# Editing a helical minibinder against a Photorhabdus DUF695 protein

The target is a DUF695 domain-containing protein from Photorhabdus, possibly represented here by a single domain. Its binding site is a largely hydrophobic face of β-strands, bordered by helices and loops that carry several acidic side chains.

Target sequence: MIKYHSLKNKTIGGIGKVSSYDIEFTFNSKKPQTFQLVFFPLTDDIVGAERIAEIYDVNPNILFAVSIIFFDQAYESIPIDELNGRTPFDKIDKTVHYNRNENNYFFNVLISYILDYIEESKVHYLYFSGYSDSHKRTYERLLQKVQSRLILEYEDLGGGDYVVKTCYSNQEEGNSG

The starting binder has 63 residues and meets this site with two helices.

Starting sequence: MTKKELEERFEEILERYEKKLEKLEELIEELKEEGDKDMARIVKAIYKAFKMRKEKVKEEWNQ

Backbone model:
Amino acid sequence: MIKYHSLKNKTIGGIGKVSSYDIEFTFNSKKPQTFQLVFFPLTDDIVGAERIAEIYDVNPNILFAVSIIFFDQAYESIPIDELNGRTPFDKIDKTVHYNRNENNYFFNVLISYILDYIEESKVHYLYFSGYSDSHKRTYERLLQKVQSRLILEYEDLGGGDYVVKTCYSNQEEGNSG
Amino acid sequence: MTKKELEERFEEILERYEKKLEKLEELIEELKEEGDKDMARIVKAIYKAFKMRKEKVKEEWNQ
């Protein structure tokens, strides 16, 4: 069973427009777990912005792209300095295991939030970075399965990074033949 | 690019991430002082993403 919670879109000084969702999952008498999904402007992620700009031959200063972060809210209580060597995309350490169907459902819900975000924001590119090998492979599998008019393609950038090009990126080129 | 030019670009990229992390730390503290716990939490998540990104750039530089 899923409960759904959402925070509103907010403009944050020094960052720009941020969208944040709290998503709560409850599976088969397991304790509820809450995950955060955050979209924020890519322009301050220098390497991400430069990679997209180079791949798609766009000016990085006018790049309309967002970074995606997704993590278990339980990591919020861990001091930033103690996260060294861990990422928000790592599974909650061994204490909670979703079976295959639960994991599939979990990632399908995430994809639905991402597609809703694309449709609402008209963003041209989404950049996301997997830090654990299992999450990198899972994202790739889900991206390979997603069939939506909103997504033109995705690109594996190596190192667990992916970029998604949306259908809205072609509307801004002006000279596309 | 020469090896020296690549090293200089790498250091520039790291410095830009470090400056952004410092600004985000300041913003987090300002939001906490204002009592805006929800916004502080969101900016802290963004801070963690940039910190992990900086570390990944360092790892990739080592080839």
């Amino acid at each position: 069973m899923i409960k759904y919670h959402s925070l509103k879109n907010k403009t944050i000084g020094g960052i720009g427009k941020v969208s944040s969702y709290d998503i709560e999952f409850t599976f088969n008498s397991k304790k509820p777990q809450t995950f955060q999904l955050v979209f924020f402007p890519l322009t301050d992620d220098i390497v991400g912005a430069e990679r997209i700009a180079e791949i798609y031959d766009v000016n990085p200063n006018i790049l309309f792209a967002v970074s995606i972060i997704f993590f278990d809210q339980a990591y919020e209580s861990i001091p930033i300095d103690e996260l060294n060597g861990r990422t928000p995309f790592d599974k909650i350490d061994k204490t909670v295991h979703y079976n295959r169907n639960e994991n599939n459902y979990f990632f399908n819900v995430l994809i639905s939030y991402i597609l809703d975000y694309i449709e609402e924001s008209k963003v041209h590119y989404l950049y996301f970075s997997g830090y654990s090998d299992s999450h990198k492979r899972t994202y790739e599998r889900l991206l390979q399965k997603v069939q939506s008019r909103l997504i033109l393609e995705y690109e594996d950038l190596g190192g667990g990074d992916y970029v998604v090009k949306t259908c809205y990126s072609n509307q801004e080129e002006g000279n596309s033949g | 690019m020469t090896k020296k030019e690549l090293e200089e670009r790498f250091e520039e990229i790291l410095e830009r991430y470090e400056k952004k992390l410092e600004k985000l730390e300041e913003l987090i503290e300002e939001l906490k002082e204002e009592g805006d716990k929800d916004m502080a939490r969101i900016v802290k998540a963004i801070y963690k993403a940039f910190k992990m990104r900086k570390e990944k750039v360092k790892e990739e530089w080592n080839q």

Every structure and binding outcome here comes from computation, and nothing has been measured. Each variant is built on and compared with the reference, the best design so far, which is initially the starting sequence.

## Met39Tyr + Phe50Ile

Met39Tyr + Phe50Ile, both in helix 2, leaves predicted affinity about level and is not kept. Tyr39 stays against target Lys10 while trading Ile12 for Leu7. The smaller Ile50 still meets target Phe40 and Asp44, though no longer Asp45.

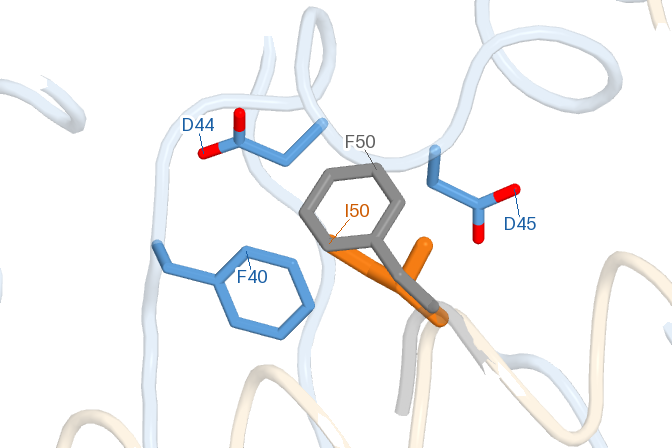
Phe50Ile beside target Phe40, Asp44 and Asp45, with the old side chain gray, the new one orange and target residues blue. Each close-up shows one of several predicted models, with close polar atoms joined by dashes; only those that persist from model to model count as bonds in the text.

## Tyr17Asp + Arg53His

With Tyr17Asp + Arg53His, the design is predicted to bind more weakly, so the reference stands. In helix 1, Asp17 loses tyrosine's packing and hydrogen bonds along target Asp45 to Val47. In helix 2, His53 gives up salt bridges to target Asp45 and Asp161 and a hydrogen bond to Tyr127. Either loss could explain the decline.

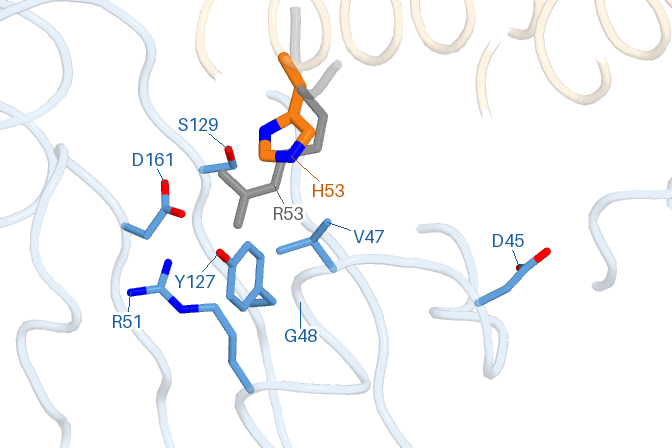
Arg53His near target Asp45, Tyr127, Ser129 and Asp161.

## Lys20Ser + Arg41His

Predicted affinity falls with Lys20Ser + Arg41His, and both edits are dropped. Ser20 in helix 1 loses the salt bridge to target Asp44, while His41 in helix 2 loses those to target Asp22 and Glu76. The binder also settles differently on the site, so lost charge pairing may be only part of the cause.

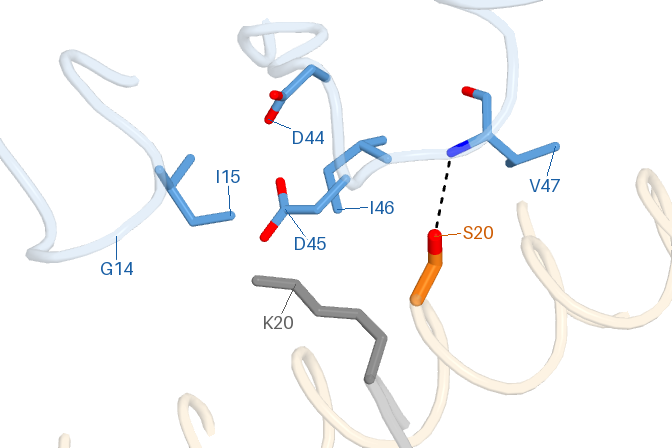
Lys20Ser near target Gly14, Asp44, Ile46 and Val47.

## Ile42Leu + Arg53Ile

Ile42Leu + Arg53Ile, in helix 2, gives a poorer predicted binder and is set aside. Leu42 extends its packing to target Ile12, Val18 and Val38, but Ile53 cannot pair with target Asp45 or Asp161. The missing salt bridges plausibly outweigh the added packing.

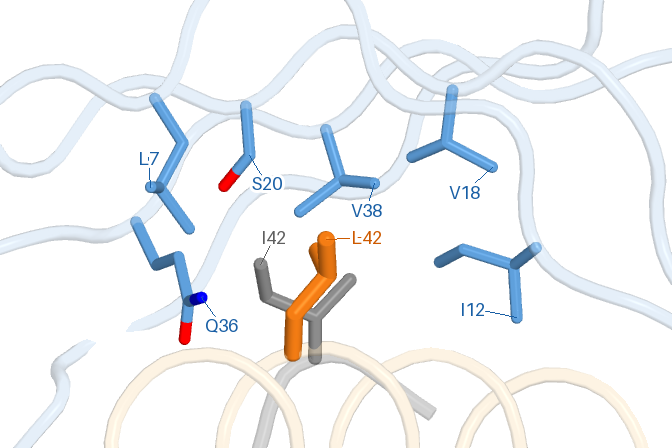
Ile42Leu among target Ile12, Val18, Ser20 and Val38.

## Arg41Met + Ile46Thr

Arg41Met + Ile46Thr is predicted to diminish binding and is not retained. Neutral Met41 rests against target Gln73 and Glu76 without salt bridges. Further along helix 2, the small, polar Thr46 only grazes target Val18, leaving a hydrophobic patch that includes Ile15, Val38 and Phe40. Both edits may contribute.

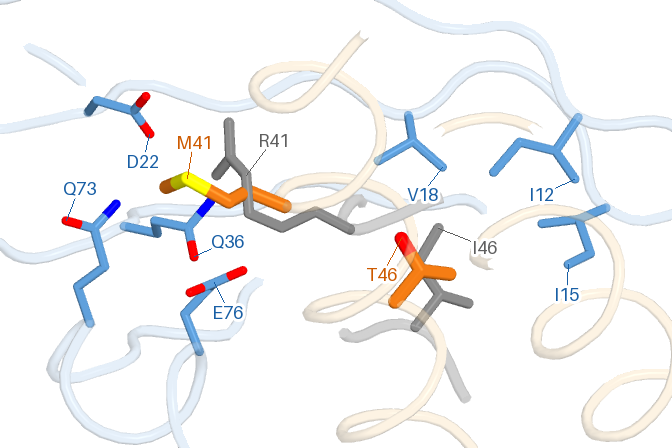
Arg41Met + Ile46Thr with target Ile15, Val18, Asp22, Gln73 and Glu76.

## Lys20Leu + Ile46Leu

The Lys20Leu + Ile46Leu variant is expected to be a weaker binder and is discarded. Leu20 still touches target Asp44 but loses the salt bridge, along with a hydrogen bond to the target Gly14 backbone. Leu46 keeps target Phe40 while exchanging Ile15, Val18 and Val38 for Ile69, so shape may matter as well as hydrophobicity.

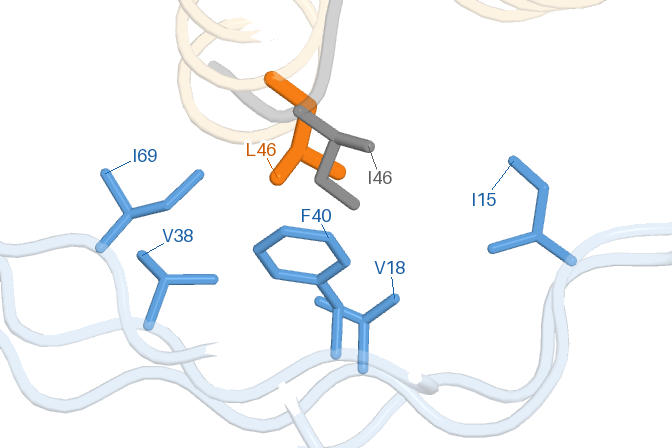
Ile46Leu among target Ile15, Val18, Val38, Phe40 and Ile69.

## Leu27Met + Lys56Thr

Leu27Met + Lys56Thr makes little difference to predicted binding, and the reference stays. Met27 in helix 1 preserves packing against target Ile15. Thr56 in helix 2 loses its links to target Gly159 and Asp161, which may be dispensable or offset by new contacts between binder Ala49 and target Tyr131.

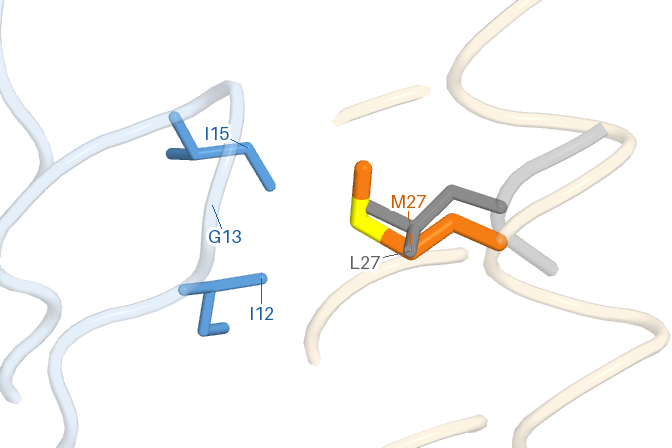
Leu27Met beside target Ile12, Gly13 and Ile15.

## Ile13Val + Phe50His

Predicted affinity holds roughly steady with Ile13Val + Phe50His, which is not adopted. Binder Ile13, in helix 1, only brushes target Ile46 and Val47, so shortening it probably costs little. His50 keeps a ring against target Phe40.

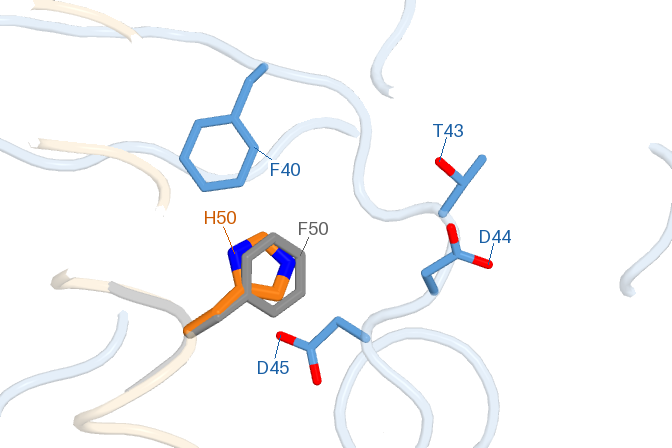
Phe50His near target Phe40, Thr43, Asp44 and Asp45.

## Leu24Tyr + Phe50Lys

Leu24Tyr + Phe50Lys is predicted to bind about as well as the reference and does not replace it. Tyr24 in helix 1 stays against target Ile15, and Lys50 against target Phe40. Both add hydrogen bonds to target Asp44, perhaps merely replacing bonds to water.

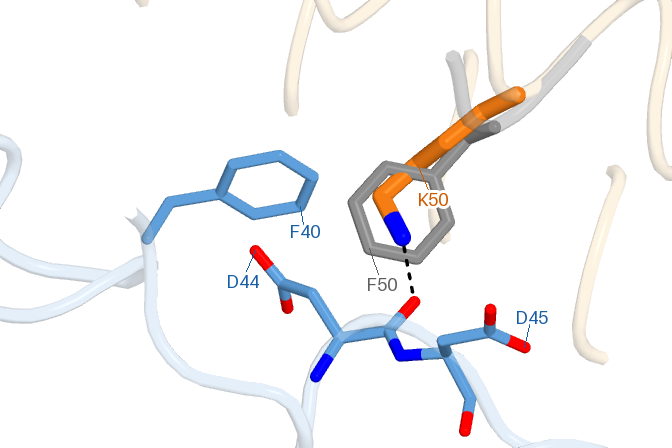
Phe50Lys beside target Phe40, Asp44 and Asp45.

## Arg41His + Glu60Asp

Arg41His + Glu60Asp lowers predicted affinity and is dropped. His41 retains a hydrogen bond to target Gln36 but loses the salt bridges to Asp22 and Glu76. Near the end of helix 2, the shorter Asp60 no longer pairs with target Arg51. Either loss could be responsible.

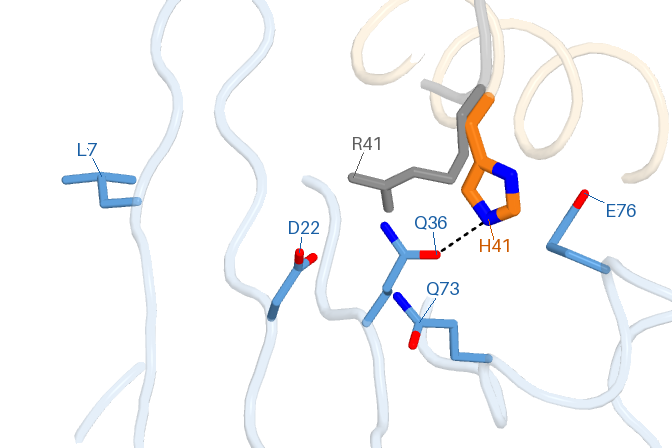
Arg41His near target Asp22, Gln36 and Glu76.

## Arg9Lys + Glu60Asp

Arg9Lys + Glu60Asp is a poorer predicted binder, so neither edit stays. Both preserve charge, yet Lys9 in helix 1 loses the salt bridge to target Glu50, and Asp60 the one to target Arg51. Reach and geometry appear to count alongside charge.

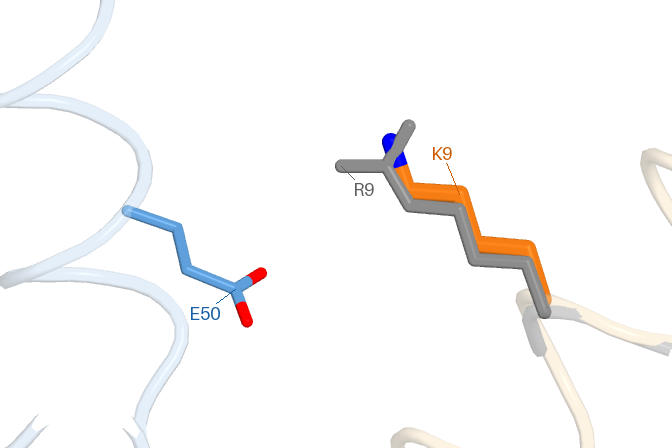
Arg9Lys with target Glu50.

## Leu27Phe + Lys44Glu

Binding is predicted to weaken with Leu27Phe + Lys44Glu, leaving the reference in place. The bulkier Phe27 moves from target Ile15 to Ile12, and binder Val43 also loses target Ile15. Glu44 in helix 2 gives up target Ile80 and adds negative charge to a binder facing an acidic site. Either disturbance could matter.

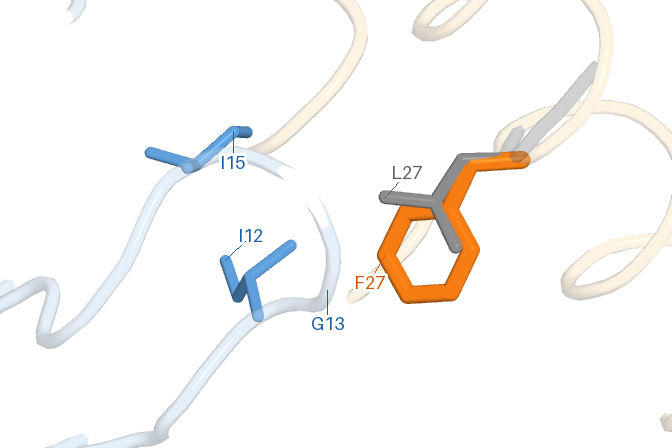
Leu27Phe beside target Ile12, Gly13 and Ile15.

## Asp36Arg + Phe50Tyr

Asp36Arg + Phe50Tyr is predicted to bind more tightly and becomes the reference. The contacts do not readily explain why. Tyr50 meets target Phe40, Asp44 and Asp45 just as phenylalanine does, and Arg36, in the binder's loop, approaches the like charge of target Lys10. Elsewhere, the backbone of binder Ala49 gains a hydrogen bond to target Tyr131, while some contact with target Val47 is lost.

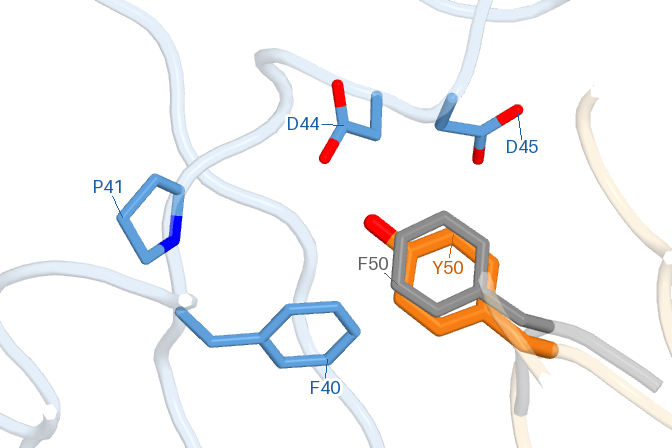
Phe50Tyr near target Phe40, Pro41, Asp44 and Asp45.

## Ile42Val + Ala49Tyr

Predicted affinity rises with Ile42Val + Ala49Tyr, and both helix 2 edits are carried forward. Val42 keeps target Ser20 but loses Leu7. Where Ala49 packs only against target Ile69, Tyr49 also reaches target Phe40 and Ser67, hydrogen bonding to the serine. Filling this space over the strands is a likely explanation, although the edits are not tested separately.

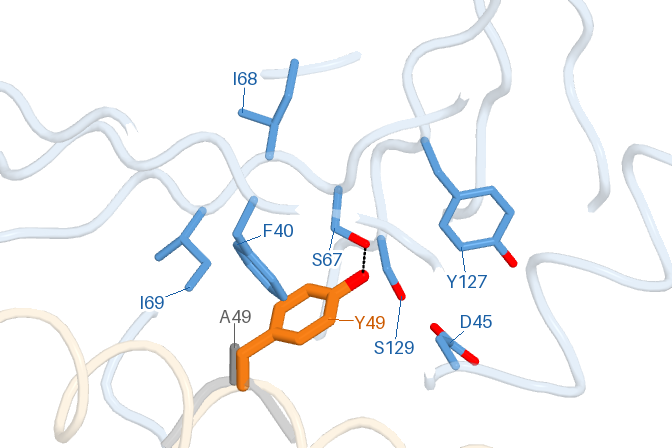
Ala49Tyr among target Phe40, Ser67, Ile69 and Ser129.

## Ile13Tyr + Tyr49Met

Ile13Tyr + Tyr49Met is expected to be a far weaker binder and is rejected. Met49 keeps target Phe40 and Ile69 but loses Ser67. Tyr13 gains a hydrogen bond to target Glu50, while nearby binder Tyr17 loses some contact with target Asp45 and Val47. Removing the ring at 49, crowding helix 1, or both may account for the large drop.

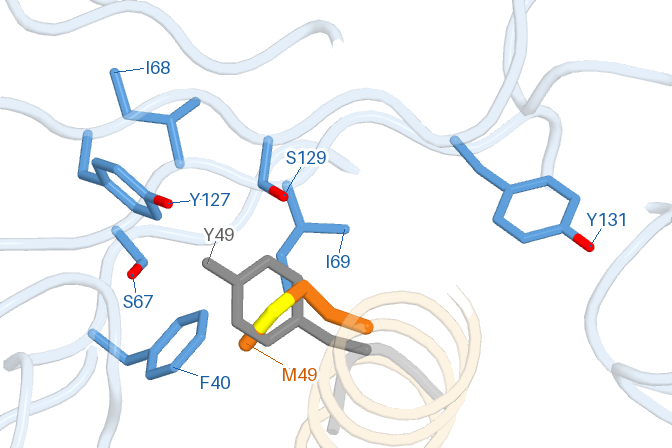
Tyr49Met among target Phe40, Ser67, Ile69 and Tyr131.

## Arg16Ser + Met52Leu

Arg16Ser + Met52Leu is predicted to boost binding and becomes the reference. Ser16 in helix 1 keeps only a glancing contact with target Ile46. In helix 2, Met52 packs against target Tyr131 alone, whereas Leu52 adds target Phe71, Tyr75 and Pro88. Branched leucine may fit this aromatic pocket better, though Ser16 could also contribute.

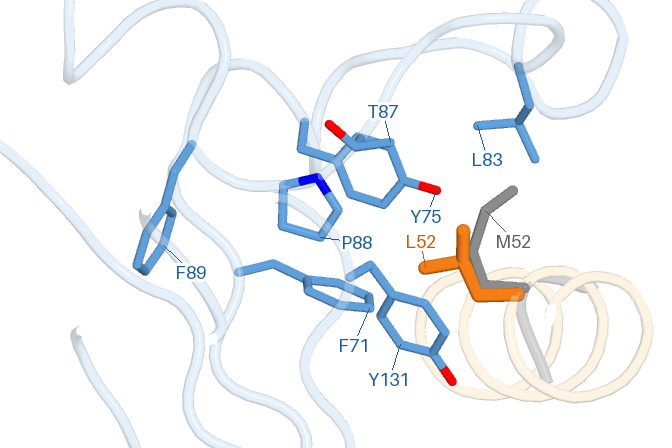
Met52Leu among target Phe71, Tyr75, Pro88 and Tyr131.

## Arg16Ser + Asp36Arg + Ile42Val + Ala49Tyr + Phe50Tyr + Met52Leu

The best design overall carries these six edits. It is predicted to bind far more tightly than the start, with a confidently modelled interface.

Final sequence: MTKKELEERFEEILESYEKKLEKLEELIEELKEEGRKDMARVVKAIYKYYKLRKEKVKEEWNQ

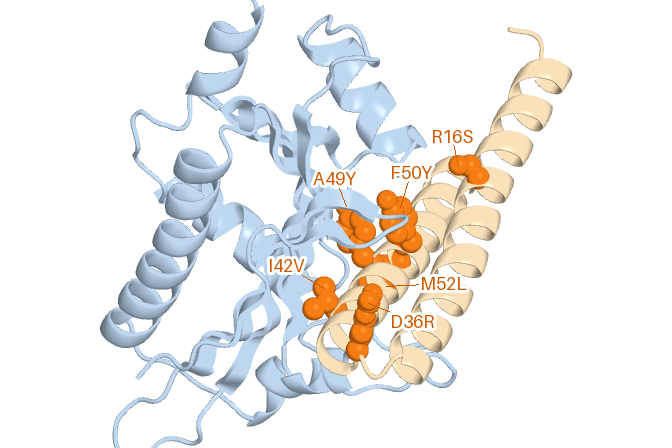
The final complex, with the target pale blue, the binder pale orange and side chains that differ from the start as orange spheres.

## What this target wants from a binder

The predictions favor a closely fitted hydrophobic face on helix 2. Binder Ile46 covers target Ile15 and Phe40, Tyr49 lies over target Phe40, Ser67 and Ile69, and Leu52 occupies the aromatic pocket. The hydrogen bond from Tyr49 to target Ser67 is absent in the final model, so the ring's packing looks the more dependable feature. Binder position 50 tolerates varied side chains, all of which keep touching target Phe40.

Around this core, the predictions favor long charged side chains. Binder Lys20 pairs with target Asp44, Arg41 with target Asp22 and Glu76, and Arg53 with target Asp45 and Asp161. Binder Arg9 and Glu60 reach target Glu50 and Arg51, respectively, while binder Tyr17 supplies packing and hydrogen bonds along target Asp45 to Val47.

Because the edits come in pairs, these individual roles remain inferences. On that footing, the predictions argue against shortening or neutralizing those charged residues, replacing binder Ile46 with a polar or differently branched side chain, and removing the rings at binder positions 17 and 49.